Biochemist: The target is a glyoxalase from Phaeodactylibacter, possibly just one domain: MTDDQKISIRPEVLTKDIESTPAEHFQNATLRPVLKLQNELLQAVFLHMMDKRKVSFRQQSPQDQAAQIKHSLSKDKRLRFQLLGVVIGQFTTAEYTEFLALEQEAVRRIFTMMAQRLKDGLIKTT

The starting minibinder is: HSSEEIEEEIEELEEIFEELKELLIELHKARKEGDEEAAEEVKEKLREVIEKVEDEIARELLEELLEEPNPSEALMNLQDIYYLQLDKIRDQ

The predicted pose of the binder on its target:
């Protein structure tokens, strides 16, 4: 799949670009479209890991579910590598170069945005 | 949903989130100045505006945002929450 073809399959997102830092640009131009594209897969990977860890995630209170997402995304190295791979695997080569220039800041943003999406998609509502 | 109803929802969301952004900037200004009384007053105003957001999970994410000490991170997180809500309106 060419880099142009990778971009073409991404969902549309609103980007009202004001002047932004490189990290803000990467977040809006790359991370948001990719995370939206991968949303269902990211949820599936997370839920499977909860099963593997014998965590009764579905039976937890909403507060405990939020804490579990935060804990797992910060402490579970296998889960982190799998989730990060799902995201980076959708980058173009140019986007990967941008990612490397930001490195730890970009990784932190990825997991912050991912945690928000997992909470939004998986936490019980009334 | 008609396109007119969707546009109204988006406009309402934008108004709420612009107010949140202005108040969040005020909050971090008060924190930078060490004015804890002013910071607490702005947090109460923020909580009032957060209650206008119908989505329960979005409200929880916004409440967590109030405790973020880094203003650039807080503003980036606010933007992410806004776009999550916007996606929901469009995908209905």
């Amino acid at each position: 799949m060419t880099d142009d073809q990778k971009i073409s399959i991404r969902p549309e997102v609103l980007t009202k670009d004001i002047e932004s830092t490189p990290a803000e640009h990467f977040q809006n131009a790359t991370l948001r479209p990719v995370l939206k594209l991968q949303n269902e897969l990211l949820q599936a990977v997370f839920l499977h890991m909860m099963d593997k860890r014998k965590v009764s995630f579905r039976q937890q209170s909403p507060q405990d579910q939020a804490a579990q997402i935060k804990h797992s995304l910060s402490k579970d190295k296998r889960l982190r590598f799998q989730l990060l791979g799902v995201v980076i695997g959708q980058f173009t080569t140019a986007e990967y170069t941008e990612f490397l220039a930001l490195e730890q800041e970009a990784v932190r943003r990825i997991f912050t945005m991912m945690a928000q999406r997992l909470k939004d998609g998986l936490i019980k509502t009334t | 949903h008609s396109s007119e109803e969707i546009e109204e929802e988006i406009e309402e969301l934008e108004e709420i989130f612009e107010e949140l952004k202005e108040l969040l900037i005020e909050l971090h200004k008060a924190r930078k100045e060490g004015d804890e009384e002013a910071a607490e007053e702005v947090k109460e105003k923020l909580r009032e505006v957060i209650e206008k957001v119908e989505d329960e999970i979005a409200r929880e994410l916004l409440e967590e945002l109030l405790e973020e000490p880094n203003p650039s991170e807080a503003l980036m997180n606010l933007q992410d929450i806004y776009y999550l809500q916007l996606d929901k309106i469009r995908d209905q």

Where do they meet?

Structural biologist: The binder's third and fourth helices cover a mostly helical site rich in arginine and lysine, bordered by target loops carrying Leu14 and Ile123. All structures and binding effects here are computed and may be mistaken.

Biochemist: The first step puts tyrosine in place of binder Lys88, which forms a salt bridge with target Asp120. Is this predicted to be the better binder?

Structural biologist: No, far worse. No reliable pose emerges, so its contacts are unknown, but losing the charge pair is a plausible cause.

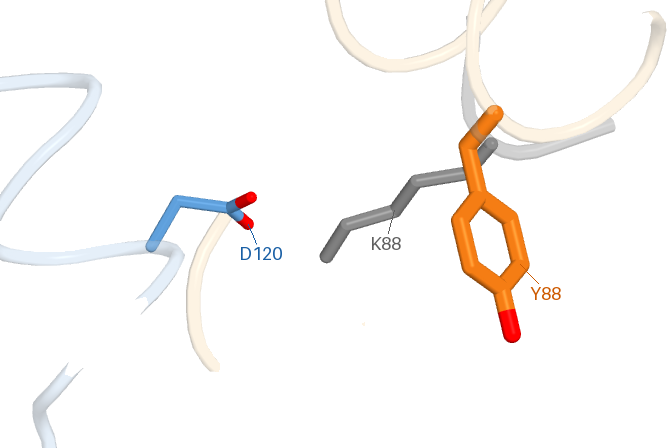
Tyrosine in place of Lys88 near target Asp120, overlaid on the earlier pose, with the old side chain gray, the new orange and target residues blue. The close-ups each come from a single predicted structure, whose polar contacts are dashed; the description keeps to bonds found in a majority of the models.

Biochemist: Binder Glu73 pairs with target Arg108 and Arg109. Is isoleucine there a predicted upgrade or downgrade?

Structural biologist: A downgrade. Isoleucine only grazes Arg109, and this positive patch probably wants an acidic partner.

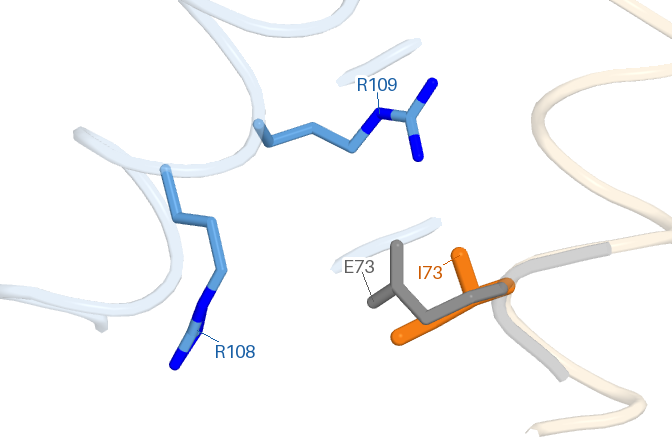
Isoleucine in place of Glu73, with target Arg108 and Arg109.

Biochemist: Is predicted binding lost with serine in place of Leu61, which rests against target Gln116?

Structural biologist: No, there's a large gain. Serine hydrogen-bonds to target Gln116 and Lys119, suggesting that a small polar group suits them better. Contacts shift elsewhere too: binder Glu14 pairs with target Lys16, while binder Asp80 leaves target Gln27 and Arg109. This becomes the current lead, on which the next edits build.

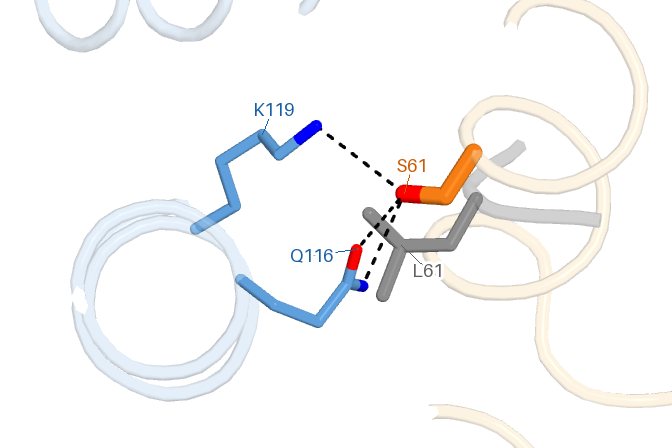
Serine in place of Leu61, with target Gln116 and Lys119.

Biochemist: Binder Tyr83 lies against target Leu14, Thr15 and Arg32. Would you expect phenylalanine to loosen the hold?

Structural biologist: No, the modelled hold is about the same. The ring keeps Leu14 and Arg32 and trades Thr15 for Lys16, so the hydroxyl seems dispensable. The current lead keeps tyrosine.

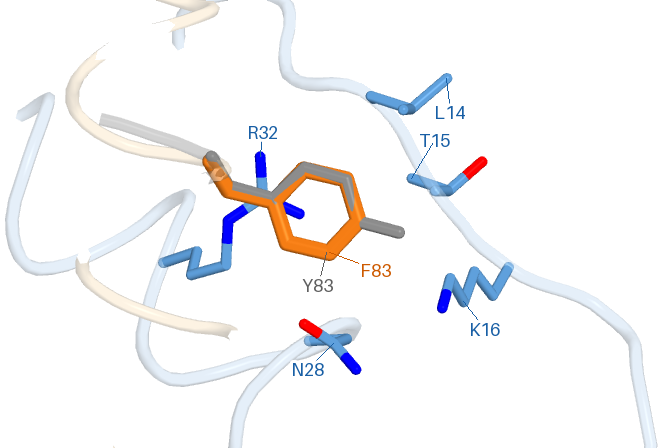
Phenylalanine in place of Tyr83, with target Leu14, Thr15, Lys16 and Arg32.

Biochemist: Binder Met76 touches target Ala23, Glu24, Gln27 and Arg109, with a backbone hydrogen bond to Gln27. Is asparagine predicted to do better?

Structural biologist: No, worse. Of those partners only Arg109 remains, and neighboring polar contacts rearrange. Asparagine probably lacks the reach and nonpolar surface to cover this patch.

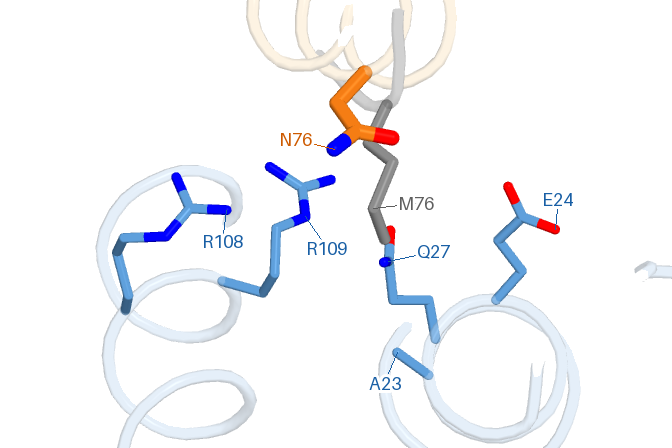
Asparagine in place of Met76, with target Ala23, Glu24, Gln27 and Arg109.

Biochemist: Valine in place of Leu84, which sits against target Gln116 and Arg117: upgrade or downgrade?

Structural biologist: Neither; a predicted sideways move, so leucine stays. Valine touches Arg117 and Asp120 instead, while salt bridges elsewhere come and go, perhaps balancing out.

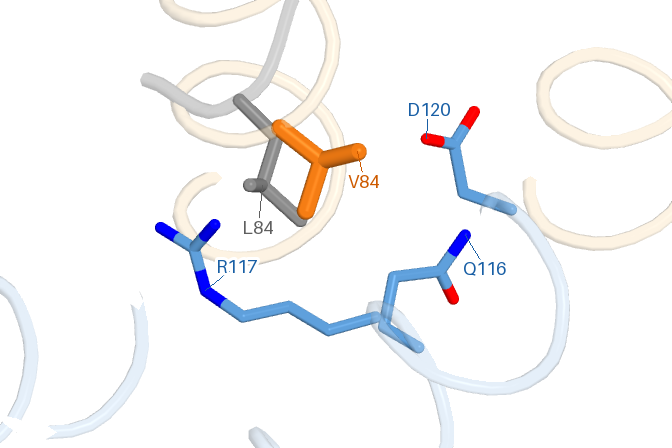
Valine in place of Leu84, with target Gln116, Arg117 and Asp120.

Biochemist: Binder Leu86 contacts target Leu14. Is binding lost with tyrosine there?

Structural biologist: No, it's predicted to be preserved. Tyrosine still meets Leu14, though binder Arg90 no longer does. The extra bulk apparently adds nothing, and the edit isn't kept.

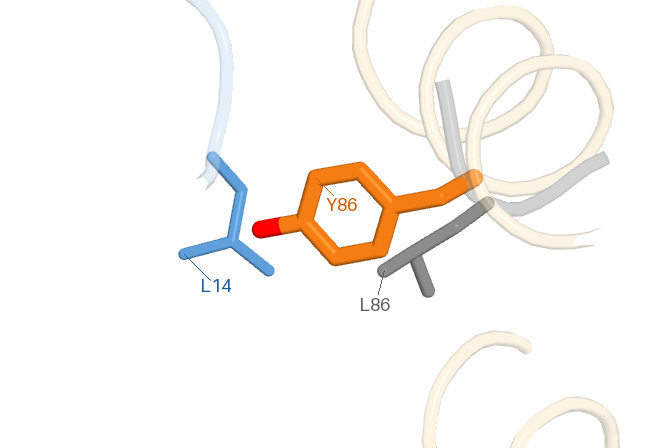
Tyrosine in place of Leu86, with target Leu14.

Biochemist: Back to binder Lys88 and its bridge to target Asp120. Would you expect methionine to loosen the hold?

Structural biologist: Yes, the modelled hold loosens greatly. Methionine reaches Asp120 but cannot pair with its charge, and two other salt bridges disappear. Taken with tyrosine, this suggests lysine's charge matters more than its length.

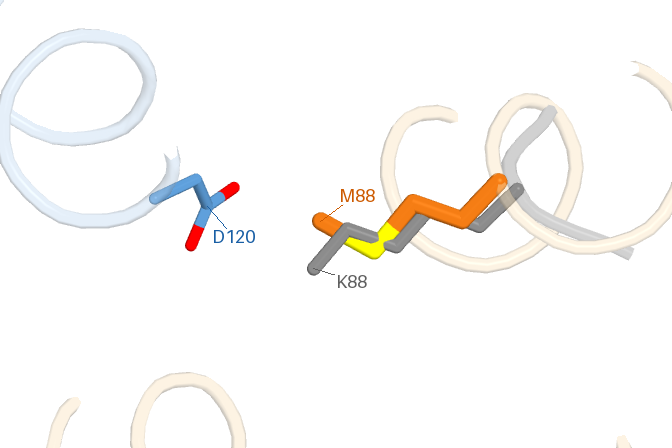
Methionine in place of Lys88, with target Asp120.

Biochemist: Binder Ile57 nestles against target Lys119, Ile123 and Thr125. Does methionine make a better binder?

Structural biologist: No, it's predicted worse. It keeps Lys119 and Ile123 but loses Thr125. Isoleucine's compact, branched shape may fit this spot more closely.

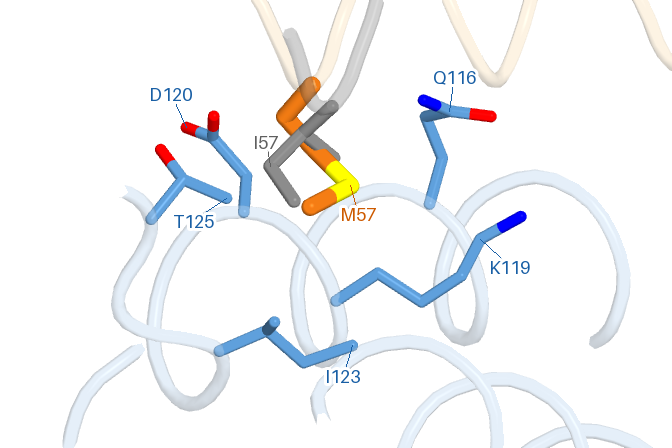
Methionine in place of Ile57, with target Lys119, Ile123 and Thr125.

Biochemist: Binder Asp87 pairs with target Arg32 and Lys36 and hydrogen-bonds to the backbone of target Leu14. Is lysine an upgrade or a downgrade?

Structural biologist: A large predicted downgrade. There's no dependable pose to inspect, but a positive charge facing two positive residues would likely be repelled.

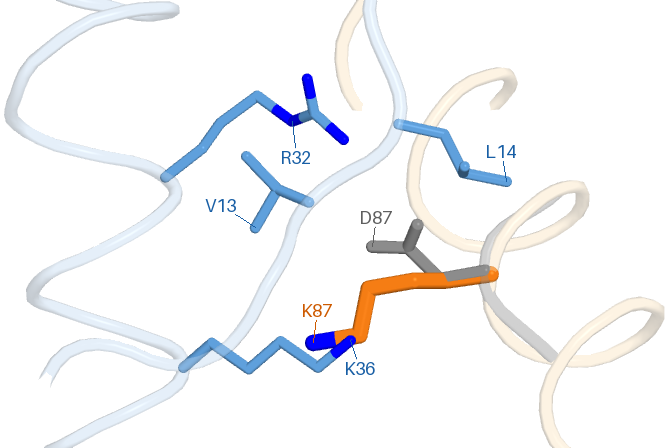
Lysine in place of Asp87, overlaid on the earlier pose, with target Leu14, Arg32 and Lys36.

Biochemist: In the current lead, binder Asp80 touches target Met113 and pairs with Arg117. Is binding lost with tyrosine in its place?

Structural biologist: Yes, predicted binding declines. Tyrosine hydrogen-bonds to target Gln27 and lies against Arg109, Thr112 and Met113. Those added contacts don't explain the decline; possibly the ring crowds its neighbors, since binder Glu73 and Met76 both lose partners.

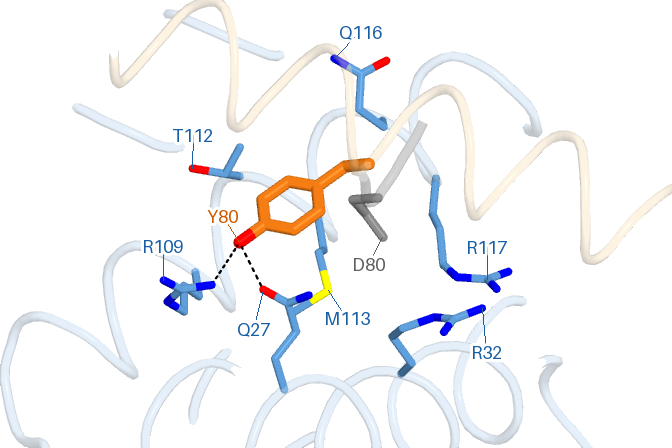
Tyrosine in place of Asp80, with target Gln27, Arg109, Thr112, Met113 and Arg117.

Biochemist: Would you expect aspartate in place of Glu73, the partner of target Arg108 and Arg109, to loosen the hold?

Structural biologist: No, the predicted hold is essentially unchanged. The shorter acid pairs only with Arg108. Given the isoleucine result, keeping a negative charge seems more important than reaching both arginines. Glutamate stays.

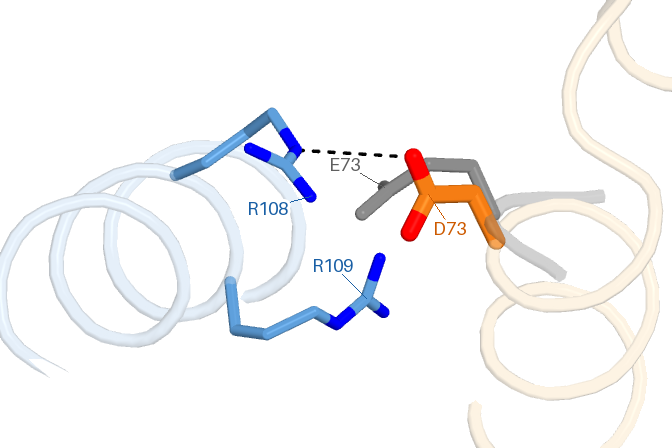
Aspartate in place of Glu73, with target Arg108 and Arg109.

Biochemist: Is valine in place of Leu86, against target Leu14, predicted to bind better?

Structural biologist: No, comparably, so leucine remains. Like tyrosine, valine keeps the Leu14 contact while binder Arg90 loses it. Size seems to matter little here.

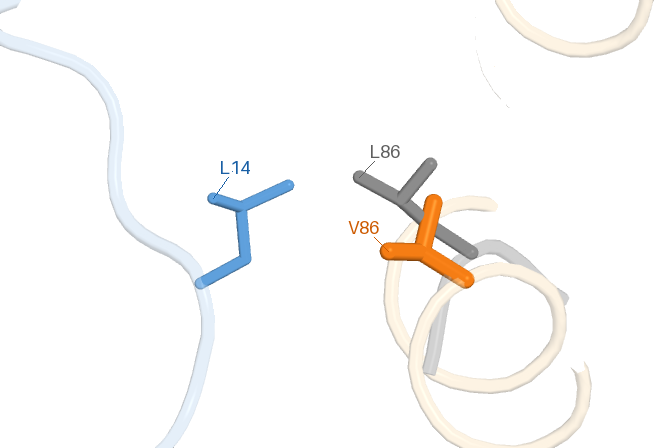
Valine in place of Leu86, with target Leu14.

Biochemist: Binder Glu56 leans on target Thr125. Is methionine an upgrade or a downgrade?

Structural biologist: Neither, by prediction, and it isn't carried forward. Methionine makes the same contact, which evidently needs no charge.

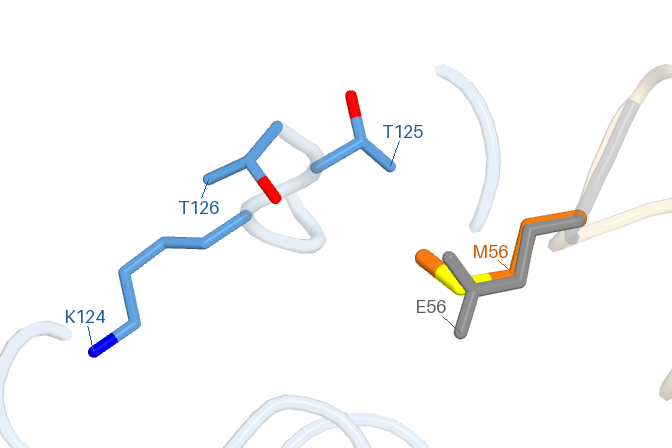
Methionine in place of Glu56, with target Thr125.

Biochemist: Is binding lost with histidine in place of Met76, which spans target Ala23, Glu24, Gln27 and Arg109?

Structural biologist: Yes, computed binding falls. Like asparagine, histidine retains only Arg109, and binder Glu73 and Asn77 lose their bonds to that arginine. Both results suggest a flexible, nonpolar chain fits better than a polar group.

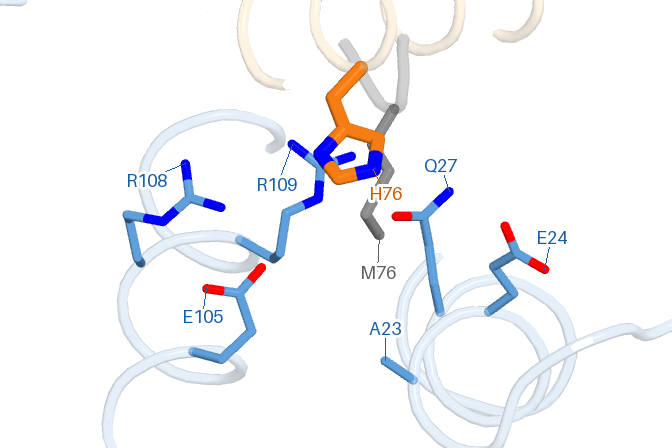
Histidine in place of Met76, with target Ala23, Glu24, Gln27 and Arg109.

Biochemist: Would you expect alanine in place of Asp80, which touches target Met113 and pairs with Arg117, to loosen the hold?

Structural biologist: No, the modelled hold tightens, and this becomes the current lead. Alanine gives up the salt bridge and sits against target Thr112 and Met113. Binder Met76 shifts from target Ala23 and Glu24 toward Arg108 and Thr112, and binder Ile10 meets target Leu14. Since tyrosine did worse, removing the charge isn't enough; being small and nonpolar probably lets the helix settle in.

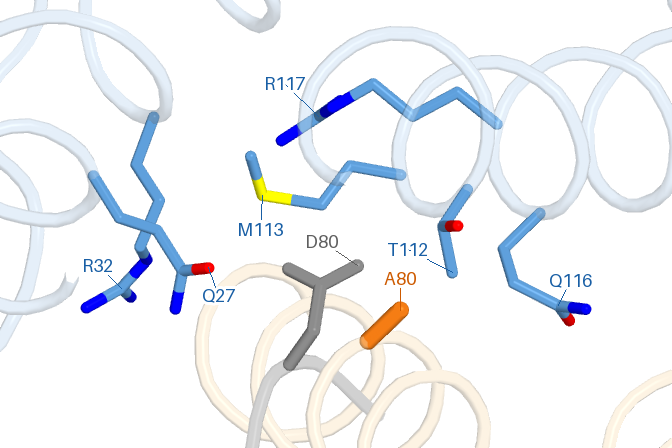
Alanine in place of Asp80, with target Thr112, Met113 and Arg117.

Biochemist: Which design is best overall?

Structural biologist: The one with serine in place of Leu61 and alanine in place of Asp80, predicted to bind far better than the start, with a confidently modelled interface: HSSEEIEEEIEELEEIFEELKELLIELHKARKEGDEEAAEEVKEKLREVIEKVEDEIARESLEELLEEPNPSEALMNLQAIYYLQLDKIRDQ

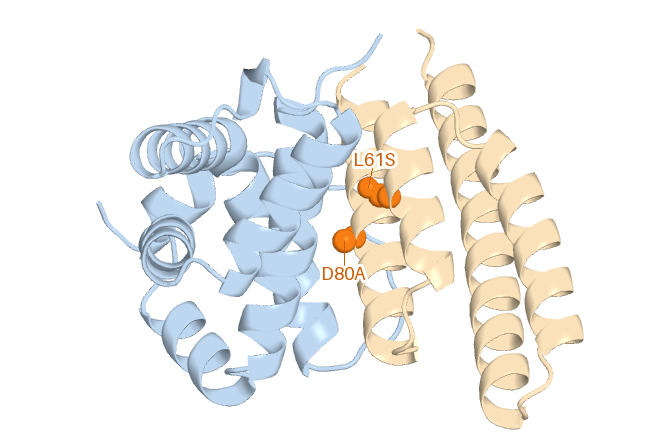
The final complex, target pale blue and binder pale orange, with side chains that differ from the start as orange spheres.

Biochemist: So what does this target want from a binder?

Structural biologist: The predictions favor matched charges around a snug center. Binder position 88 wants a positive charge for target Asp120, position 87 an acid near target Arg32, and position 73 an acid for target Arg108. Small side chains do best in two places: polar serine at 61, facing target Gln116, and nonpolar alanine at 80, facing target Thr112 and Met113. Methionine at 76 and isoleucine at 57 supply the favored nonpolar packing, while 56, 83, 84 and 86 tolerate the replacements tried.

The predictions argue against uncharged residues at 73 or 88, polar replacements at 76, a bulky ring at 80 and charge reversal at 87.